The target was a bacterial (Pseudomonadota) glutamine-hydrolyzing GMP synthase, or one domain of it. Its site comprised a largely hydrophobic strand flanked by helices and loops bearing aromatic and charged residues.

Target sequence: MTGSWAMVTDRLAWSEKTAAWIRSAMAVEMPLFGICYGHQLMADALGGEVAYHPAGRETGCKAITLSAAGRTDPLLSDRPAHFPAHLSHLQTVVRLPPDATVLAASAHDPHQIVRYTRHALSTQFHPEFTPEIARSLIHYRDEVLRREGIDPRQLLDQVEACPVAAEY

Starting minibinder, 78 residues: MSEEEKFERLLRTSLRSILKLAAKVIKALGLGRSTKIAVISDNGGFPFLLEVSGDEIDSKTEDEWVEAQRAINRELLQ

Backbone model:
Amino acid sequence: MTGSWAMVTDRLAWSEKTAAWIRSAMAVEMPLFGICYGHQLMADALGGEVAYHPAGRETGCKAITLSAAGRTDPLLSDRPAHFPAHLSHLQTVVRLPPDATVLAASAHDPHQIVRYTRHALSTQFHPEFTPEIARSLIHYRDEVLRREGIDPRQLLDQVEACPVAAEY
Amino acid sequence: MSEEEKFERLLRTSLRSILKLAAKVIKALGLGRSTKIAVISDNGGFPFLLEVSGDEIDSKTEDEWVEAQRAINRELLQ
Repeated sequence: MTGSWAMVTDRLAWSEKTAAWIRSAMAVEMPLFGICYGHQLMADALGGEVAYHPAGRETGCKAITLSAAGRTDPLLSDRPAHFPAHLSHLQTVVRLPPDATVLAASAHDPHQIVRYTRHALSTQFHPEFTPEIARSLIHYRDEVLRREGIDPRQLLDQVEACPVAAEY
Repeated sequence: MSEEEKFERLLRTSLRSILKLAAKVIKALGLGRSTKIAVISDNGGFPFLLEVSGDEIDSKTEDEWVEAQRAINRELLQ
């Protein structure tokens, strides 16, 4: 497969296989951590709903703010309540699964960190992105970004200084 | 750079970073060293499903981790 961007709502065979696997893993309480597409797929698999964000793509280096629950969460409680992160997504979780807790949001997306169980959570942002990874993706998607009115050069400047969120 | 080379470079760089993230999450959640966690992502346009325990983080070379992920991707894309 070449580097096309799969959407959860496309219901591709591999996506549905992974969703079924997520449900099986949750049934045995396996620790799970979903990132971006994985965040959306986890929410979908567990009874939530994913759709295109009505305000369009969120991309670049954006501010994440912990919710009240996030500030007391064992994974996040020693973190700044407000930190930058790398973002690149067109779809969003529009409705959370039952019993899920929101731990963080951005101005664009209210569900940036979600906890499903003691050991299962996901982030819409990319905590693993380095500036190197972010730059590579911006270059790879240049034409798509320009069609959406997003200047890739501005994004490149923005991500160069953006810290790796996982190192918080 | 060819599309295949771009993909290989992205996969390798992303995998390095995801393994570091996995190690941090394992520690932060207090998981035992033999307890596996799965990290789920598309990581720039391909399926990514990494199962790893604390003991396994250093058990494979980068090339071995890359091949393990490619095998999972082939299975998912059938």

All structures and binding outcomes described here were computed, and none was measured. Each variant was made from the current lead, initially the starting design, and its edits were carried forward only where stated.

## Variant 1: A38E

Introduced into this binder, A38E was a large setback for predicted binding. Ala38, in the binder's first strand, had rested against target Trp21 and formed backbone hydrogen bonds with target Pro31 and Phe33. The variant could not be placed reliably, perhaps because this snug, nonpolar position could not accommodate a longer, charged side chain.

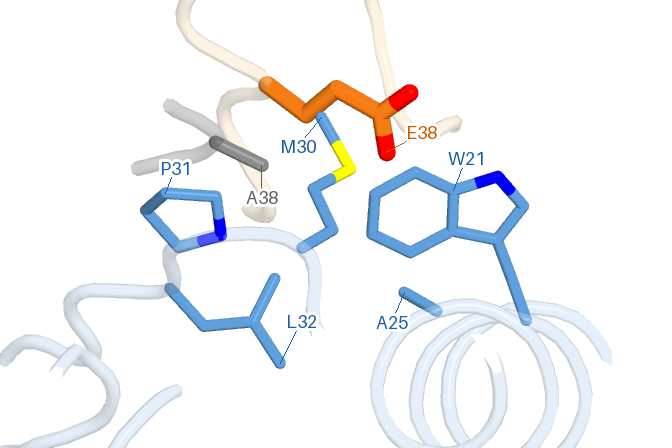
A38E is overlaid on the earlier pose near target Trp21, Met30 and Pro31, with the old side chain gray, the new one orange and target residues blue. Throughout, dashed lines are the polar contacts of just the one model drawn; a bond that most other predictions lack is treated as absent in the text.

## Variant 2: I57P

In the current lead, I57P produced no net change in modelled binding. Neither residue at this second-helix position made lasting contact with the target, and contacts elsewhere were both gained and lost.

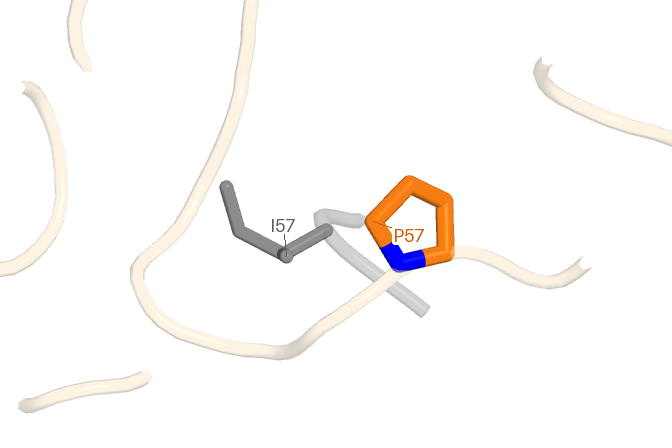
I57P is shown with the old binder overlaid on the new pose.

## Variant 3: L29P

Predicted affinity following L29P turned out lower. Leu29, in the binder's first helix, had leaned on target His119. Proline lost that contact, as did binder Leu31, and may also have distorted the end of the helix.

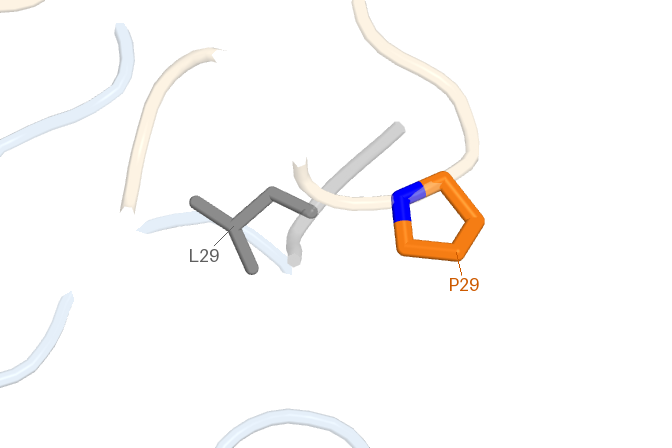
L29P is shown with the earlier binder superimposed on the new pose.

## Variant 4: G45M and P47R

Versus the current lead, the variant with G45M and P47R was predicted to bind about equally well. Binder Met45 reached from its loop to target Leu137 and Tyr140, where glycine had only grazed the target's N-terminus, and second-strand Arg47 retained proline's contact with target Trp14. Lost strand contacts with target Ile35 and Met42 may have offset the gains.

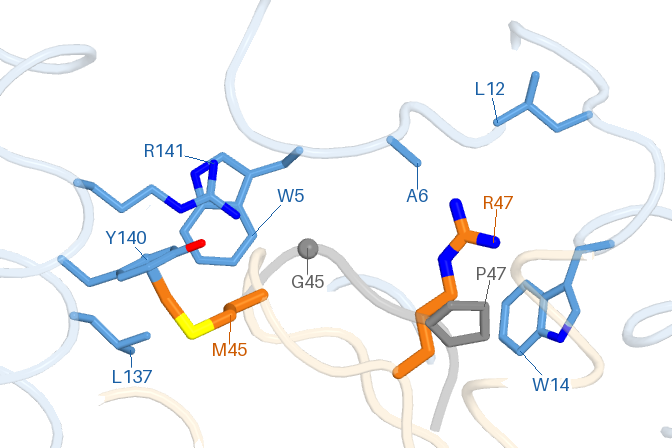
G45M and P47R appear with target Trp14, Leu137 and Tyr140.

## Variant 5: L21N and K36L

With L21N and K36L, computed affinity went down. First-helix Leu21 had nestled against target Phe33, Ile35 and Pro127, whereas asparagine hardly reached the surface. Binder Leu36, replacing a loosely engaged loop lysine, met target Leu32 and Phe33. Losing the helix's hydrophobic contacts plausibly outweighed this, although the edits were not separated.

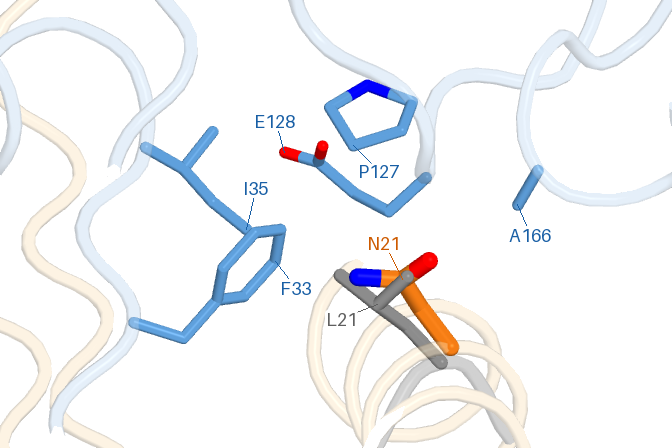
L21N appears with target Phe33, Ile35 and Pro127.

## Variant 6: E75D

E75D was a neutral change for predicted binding. Both acids at this third-helix position merely brushed target Lys17, so shortening the side chain sacrificed little.

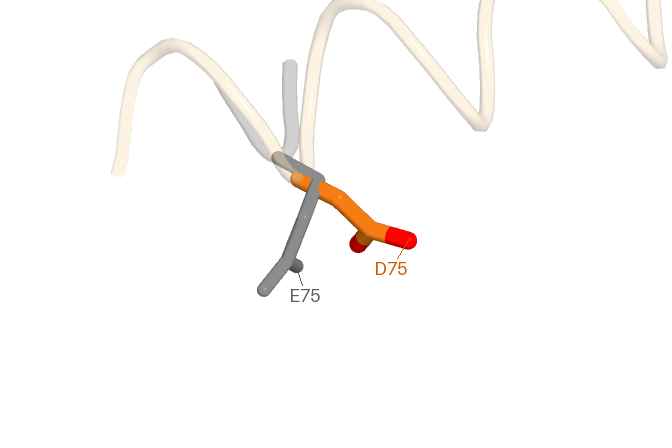
E75D is shown with no target residue close enough to draw.

## Variant 7: D42E

Introduced into the current lead, D42E left modelled binding essentially unchanged. The longer first-strand acid kept its contact with target Tyr37 and added target Trp14. Elsewhere, binder Lys24 gained a salt bridge to target Glu167 while binder Thr13 left target Ile133.

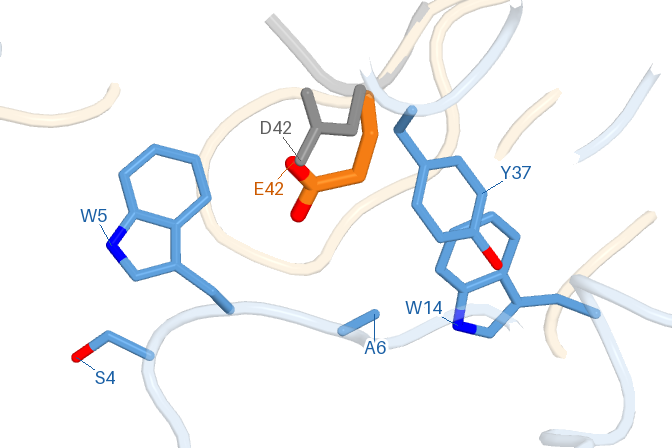
D42E appears with target Trp14 and Tyr37.

## Variant 8: L29W and S41T

Predicted affinity following L29W and S41T turned out higher, and both were carried forward. Where leucine had met only target His119, binder Trp29 also spanned target Pro31 and Leu121, and its backbone hydrogen-bonded to that histidine. First-strand Thr41 preserved serine's hydrogen bond to the backbone of target Ile35 and added packing against that residue. Either added nonpolar surface could have contributed.

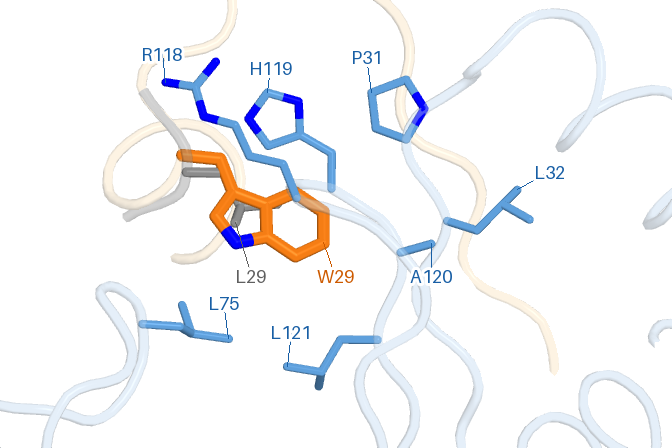
L29W appears with target Pro31, His119 and Leu121.

## Variant 9: T13Q and G44E

Versus the current lead, the variant with T13Q and G44E was predicted to bind better, and it became the lead. First-helix Gln13 kept threonine's contact with target Ile133, gave up target Glu132 and hydrogen-bonded to target Ser136. Binder Glu44 replaced an unengaged loop glycine, lying against target Leu137 and Tyr140 and forming a salt bridge with target Arg141. Both edits added polar pairings, so neither could be credited alone.

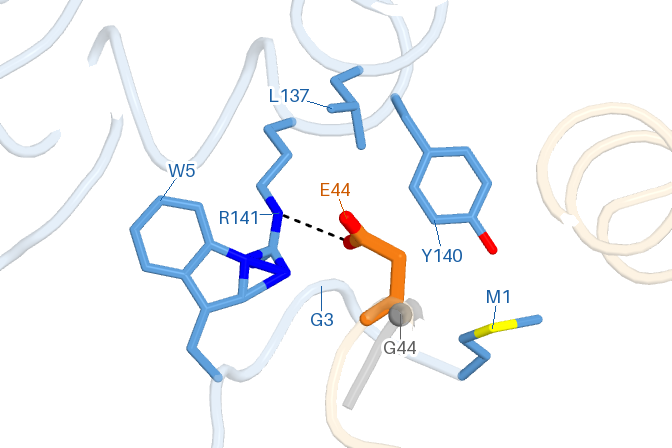
G44E appears with target Leu137, Tyr140 and Arg141.

## Variant 10: E44I and E51A

With E44I and E51A, computed affinity fell sharply. Binder Ile44 lost glutamate's contacts, including the salt bridge to target Arg141, and met target Trp5 instead. Second-strand Ala51 kept target Trp21 but no longer reached target Met30. The binder also shifted on the target, suggesting that one or both glutamates had helped position it.

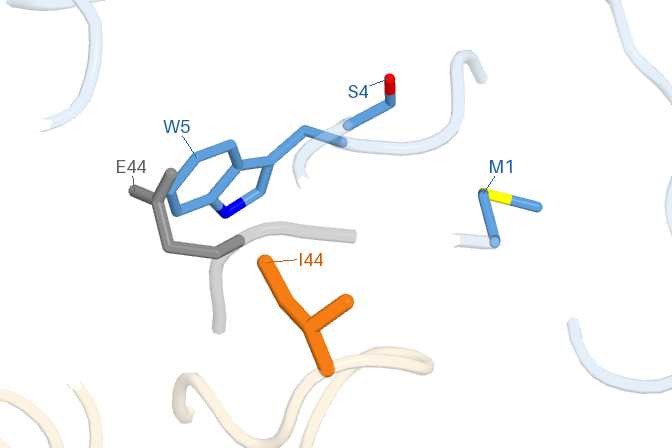
E44I appears near target Met1, Ser4 and Trp5, with the old binder overlaid on the new pose.

## Variant 11: W29F and K36L

Together, W29F and K36L were a large setback for predicted binding. Binder Phe29 held target His119 but lost target Pro31 and Leu121, while binder residue 36 only skimmed target Met30 and Pro31 before and after. The smaller ring was a plausible cause, but a cost from K36L could not be excluded.

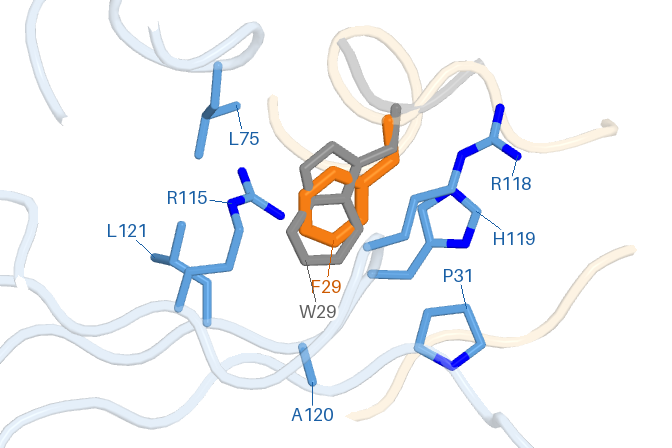
W29F appears with target Pro31, His119 and Leu121.

## Variant 12: W29T

Introduced into the current lead, W29T produced a loss in modelled binding. Threonine maintained none of tryptophan's contacts with target Pro31, His119 and Leu121. This single edit supported the inference that the patch suited a broad side chain.

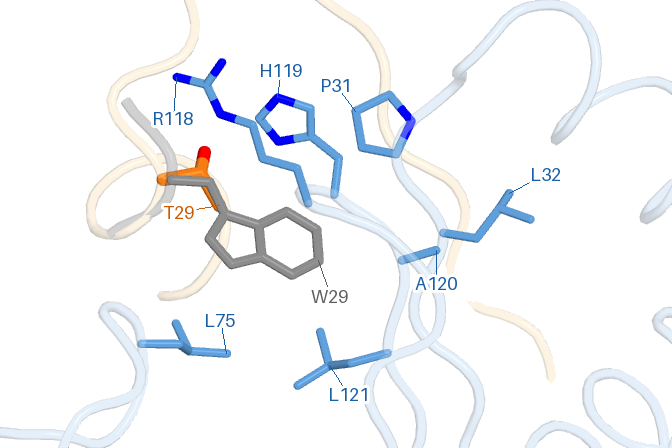
W29T appears with target Pro31, His119 and Leu121.

## Variant 13: V25L

Predicted affinity following V25L was lower. Both side chains at this first-helix position touched target Phe33, but binder Leu31 lost target His119. The longer leucine may have crowded the interface, although the contacts did not establish this.

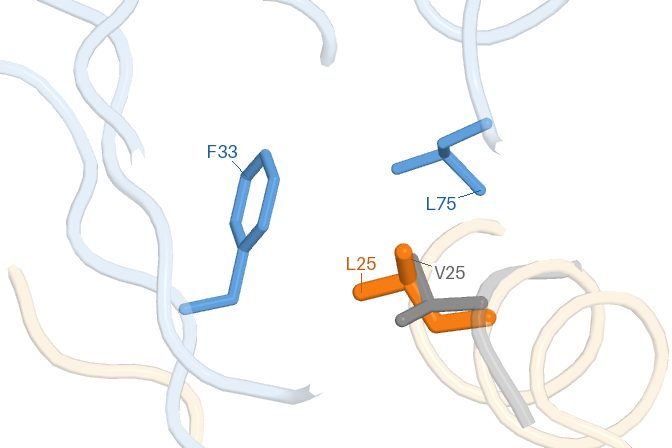
V25L appears with target Phe33 and Leu75.

## Variant 14: K6F

Against the current lead, K6F was predicted to bind better and was retained. Early in the binder's first helix, lysine had touched target Tyr140, and phenylalanine covered target Ser136 as well, probably offering a better-matched aromatic surface. Binder Glu3 gained a hydrogen bond to the same tyrosine, although binder Glu44 withdrew from it and binder Gln13 lost its bond to the serine.

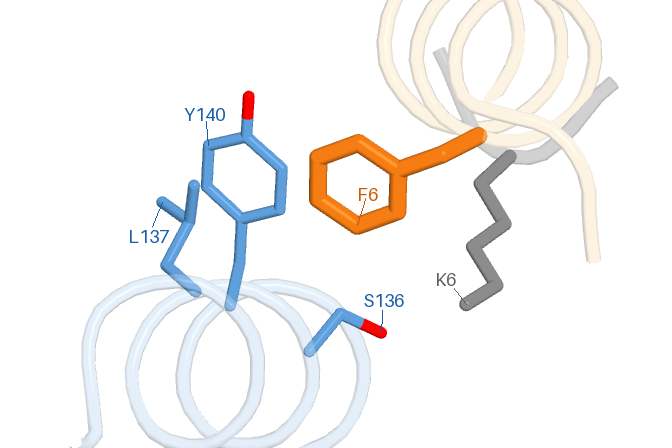
K6F appears with target Ser136, Leu137 and Tyr140.

## Variant 15: S14R

With S14R, computed affinity went up, and the edit was kept. First-helix Ser14 had scarcely reached target Ile133. Arginine lay against that residue and formed a salt bridge with target Glu128, apparently benefiting from both length and charge.

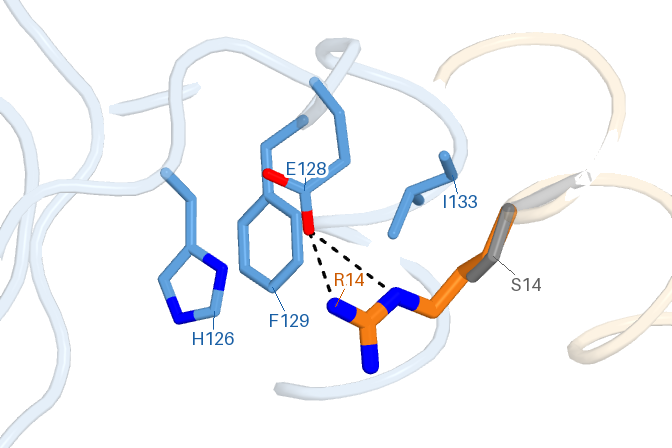
S14R appears with target Glu128 and Ile133.

## Variant 16: R14Y and L21A

Introduced together, R14Y and L21A were a setback for predicted binding. Binder Tyr14 retained target Ile133 but could not replace the salt bridge to target Glu128. Binder Ala21 lost leucine's contacts with target Phe33 and Ala166. Either loss could have explained the result.

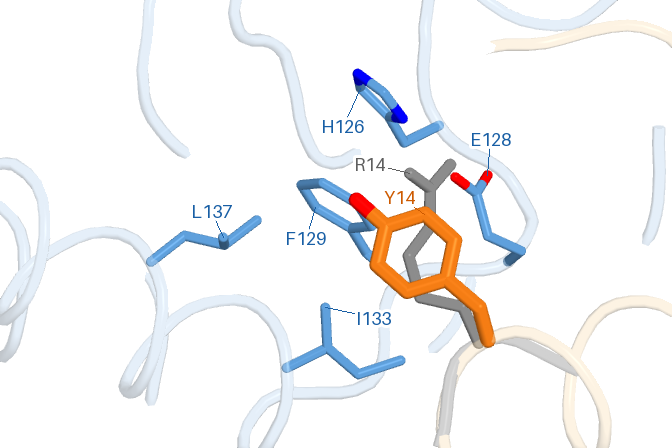
R14Y appears with target Glu128 and Ile133.

## Variant 17: A28I

In the current lead, A28I produced no net change in modelled binding. First-helix Ala28 had touched target Leu75, and isoleucine additionally reached target Pro74. The extra bulk seemed tolerated but brought no evident benefit.

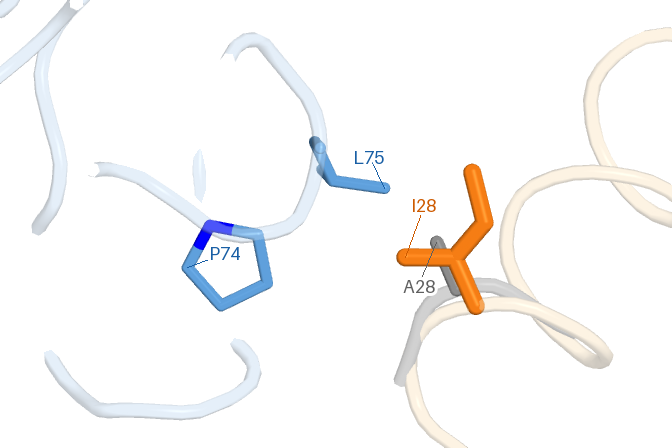
A28I appears with target Pro74 and Leu75.

## Variant 18: G45I

Predicted affinity following G45I turned out lower. The loop glycine had grazed target Ala6 and Trp14, whereas isoleucine found no stable partner, and binder Glu3 lost its bond to target Tyr140. Since methionine had been tolerated here alongside P47R, branching near the backbone was a likelier problem than size.

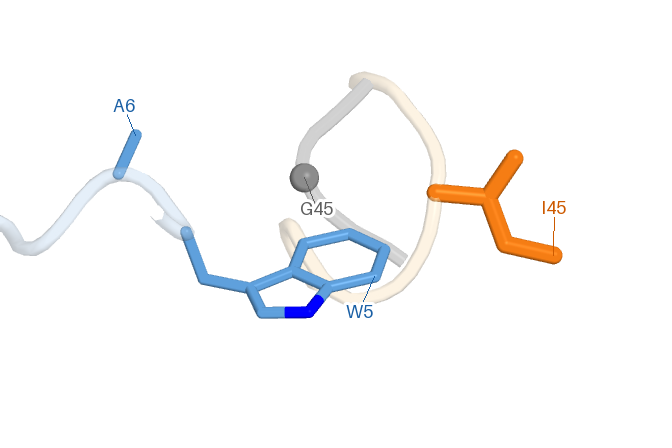
G45I appears with target Trp5 and Ala6.

## The final design

The best design was variant 15, combining K6F, T13Q, S14R, L29W, S41T and G44E. It was predicted to bind far better than the starting design, with a confidently modelled interface.

Final sequence: MSEEEFFERLLRQRLRSILKLAAKVIKAWGLGRSTKIAVITDNEGFPFLLEVSGDEIDSKTEDEWVEAQRAINRELLQ

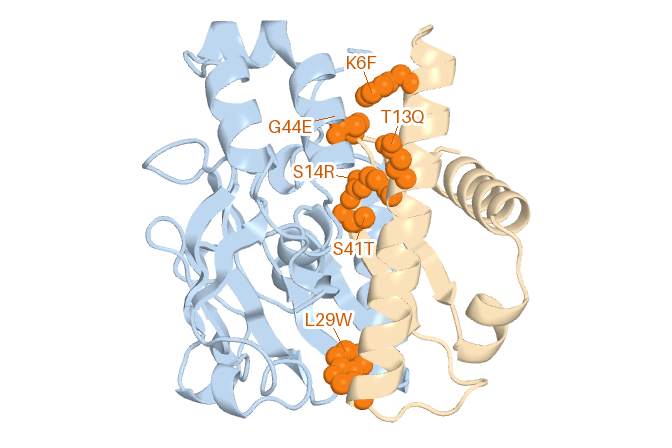
The final complex is shown with the target pale blue, the binder pale orange and the side chains that differ from the start as orange spheres.

## What the predictions favored

The predictions favored a binder strand, residues 38 to 41, hydrogen-bonded along target Pro31 to Ile35, with small Ala38 and hydrophobic Ile40. Beside it, the first helix did best with nonpolar Leu21 and compact Val25 against target Phe33, and broad Trp29 across target Pro31, His119 and Leu121.

Around this core, they favored aromatic Phe6 against target Tyr140, positive Arg14 opposite target Glu128 and negative Glu44 opposite target Arg141. Evidence for binder Gln13, Leu21, Thr41 and Glu44 came only from paired edits.

On the binder, the predictions argued against glutamate at 38, leucine at 25, isoleucine at 45, smaller residues at 21 or 29, and removing the charges at 14 or 44. Added contacts alone, as at 28 and 42, did not ensure better predicted binding.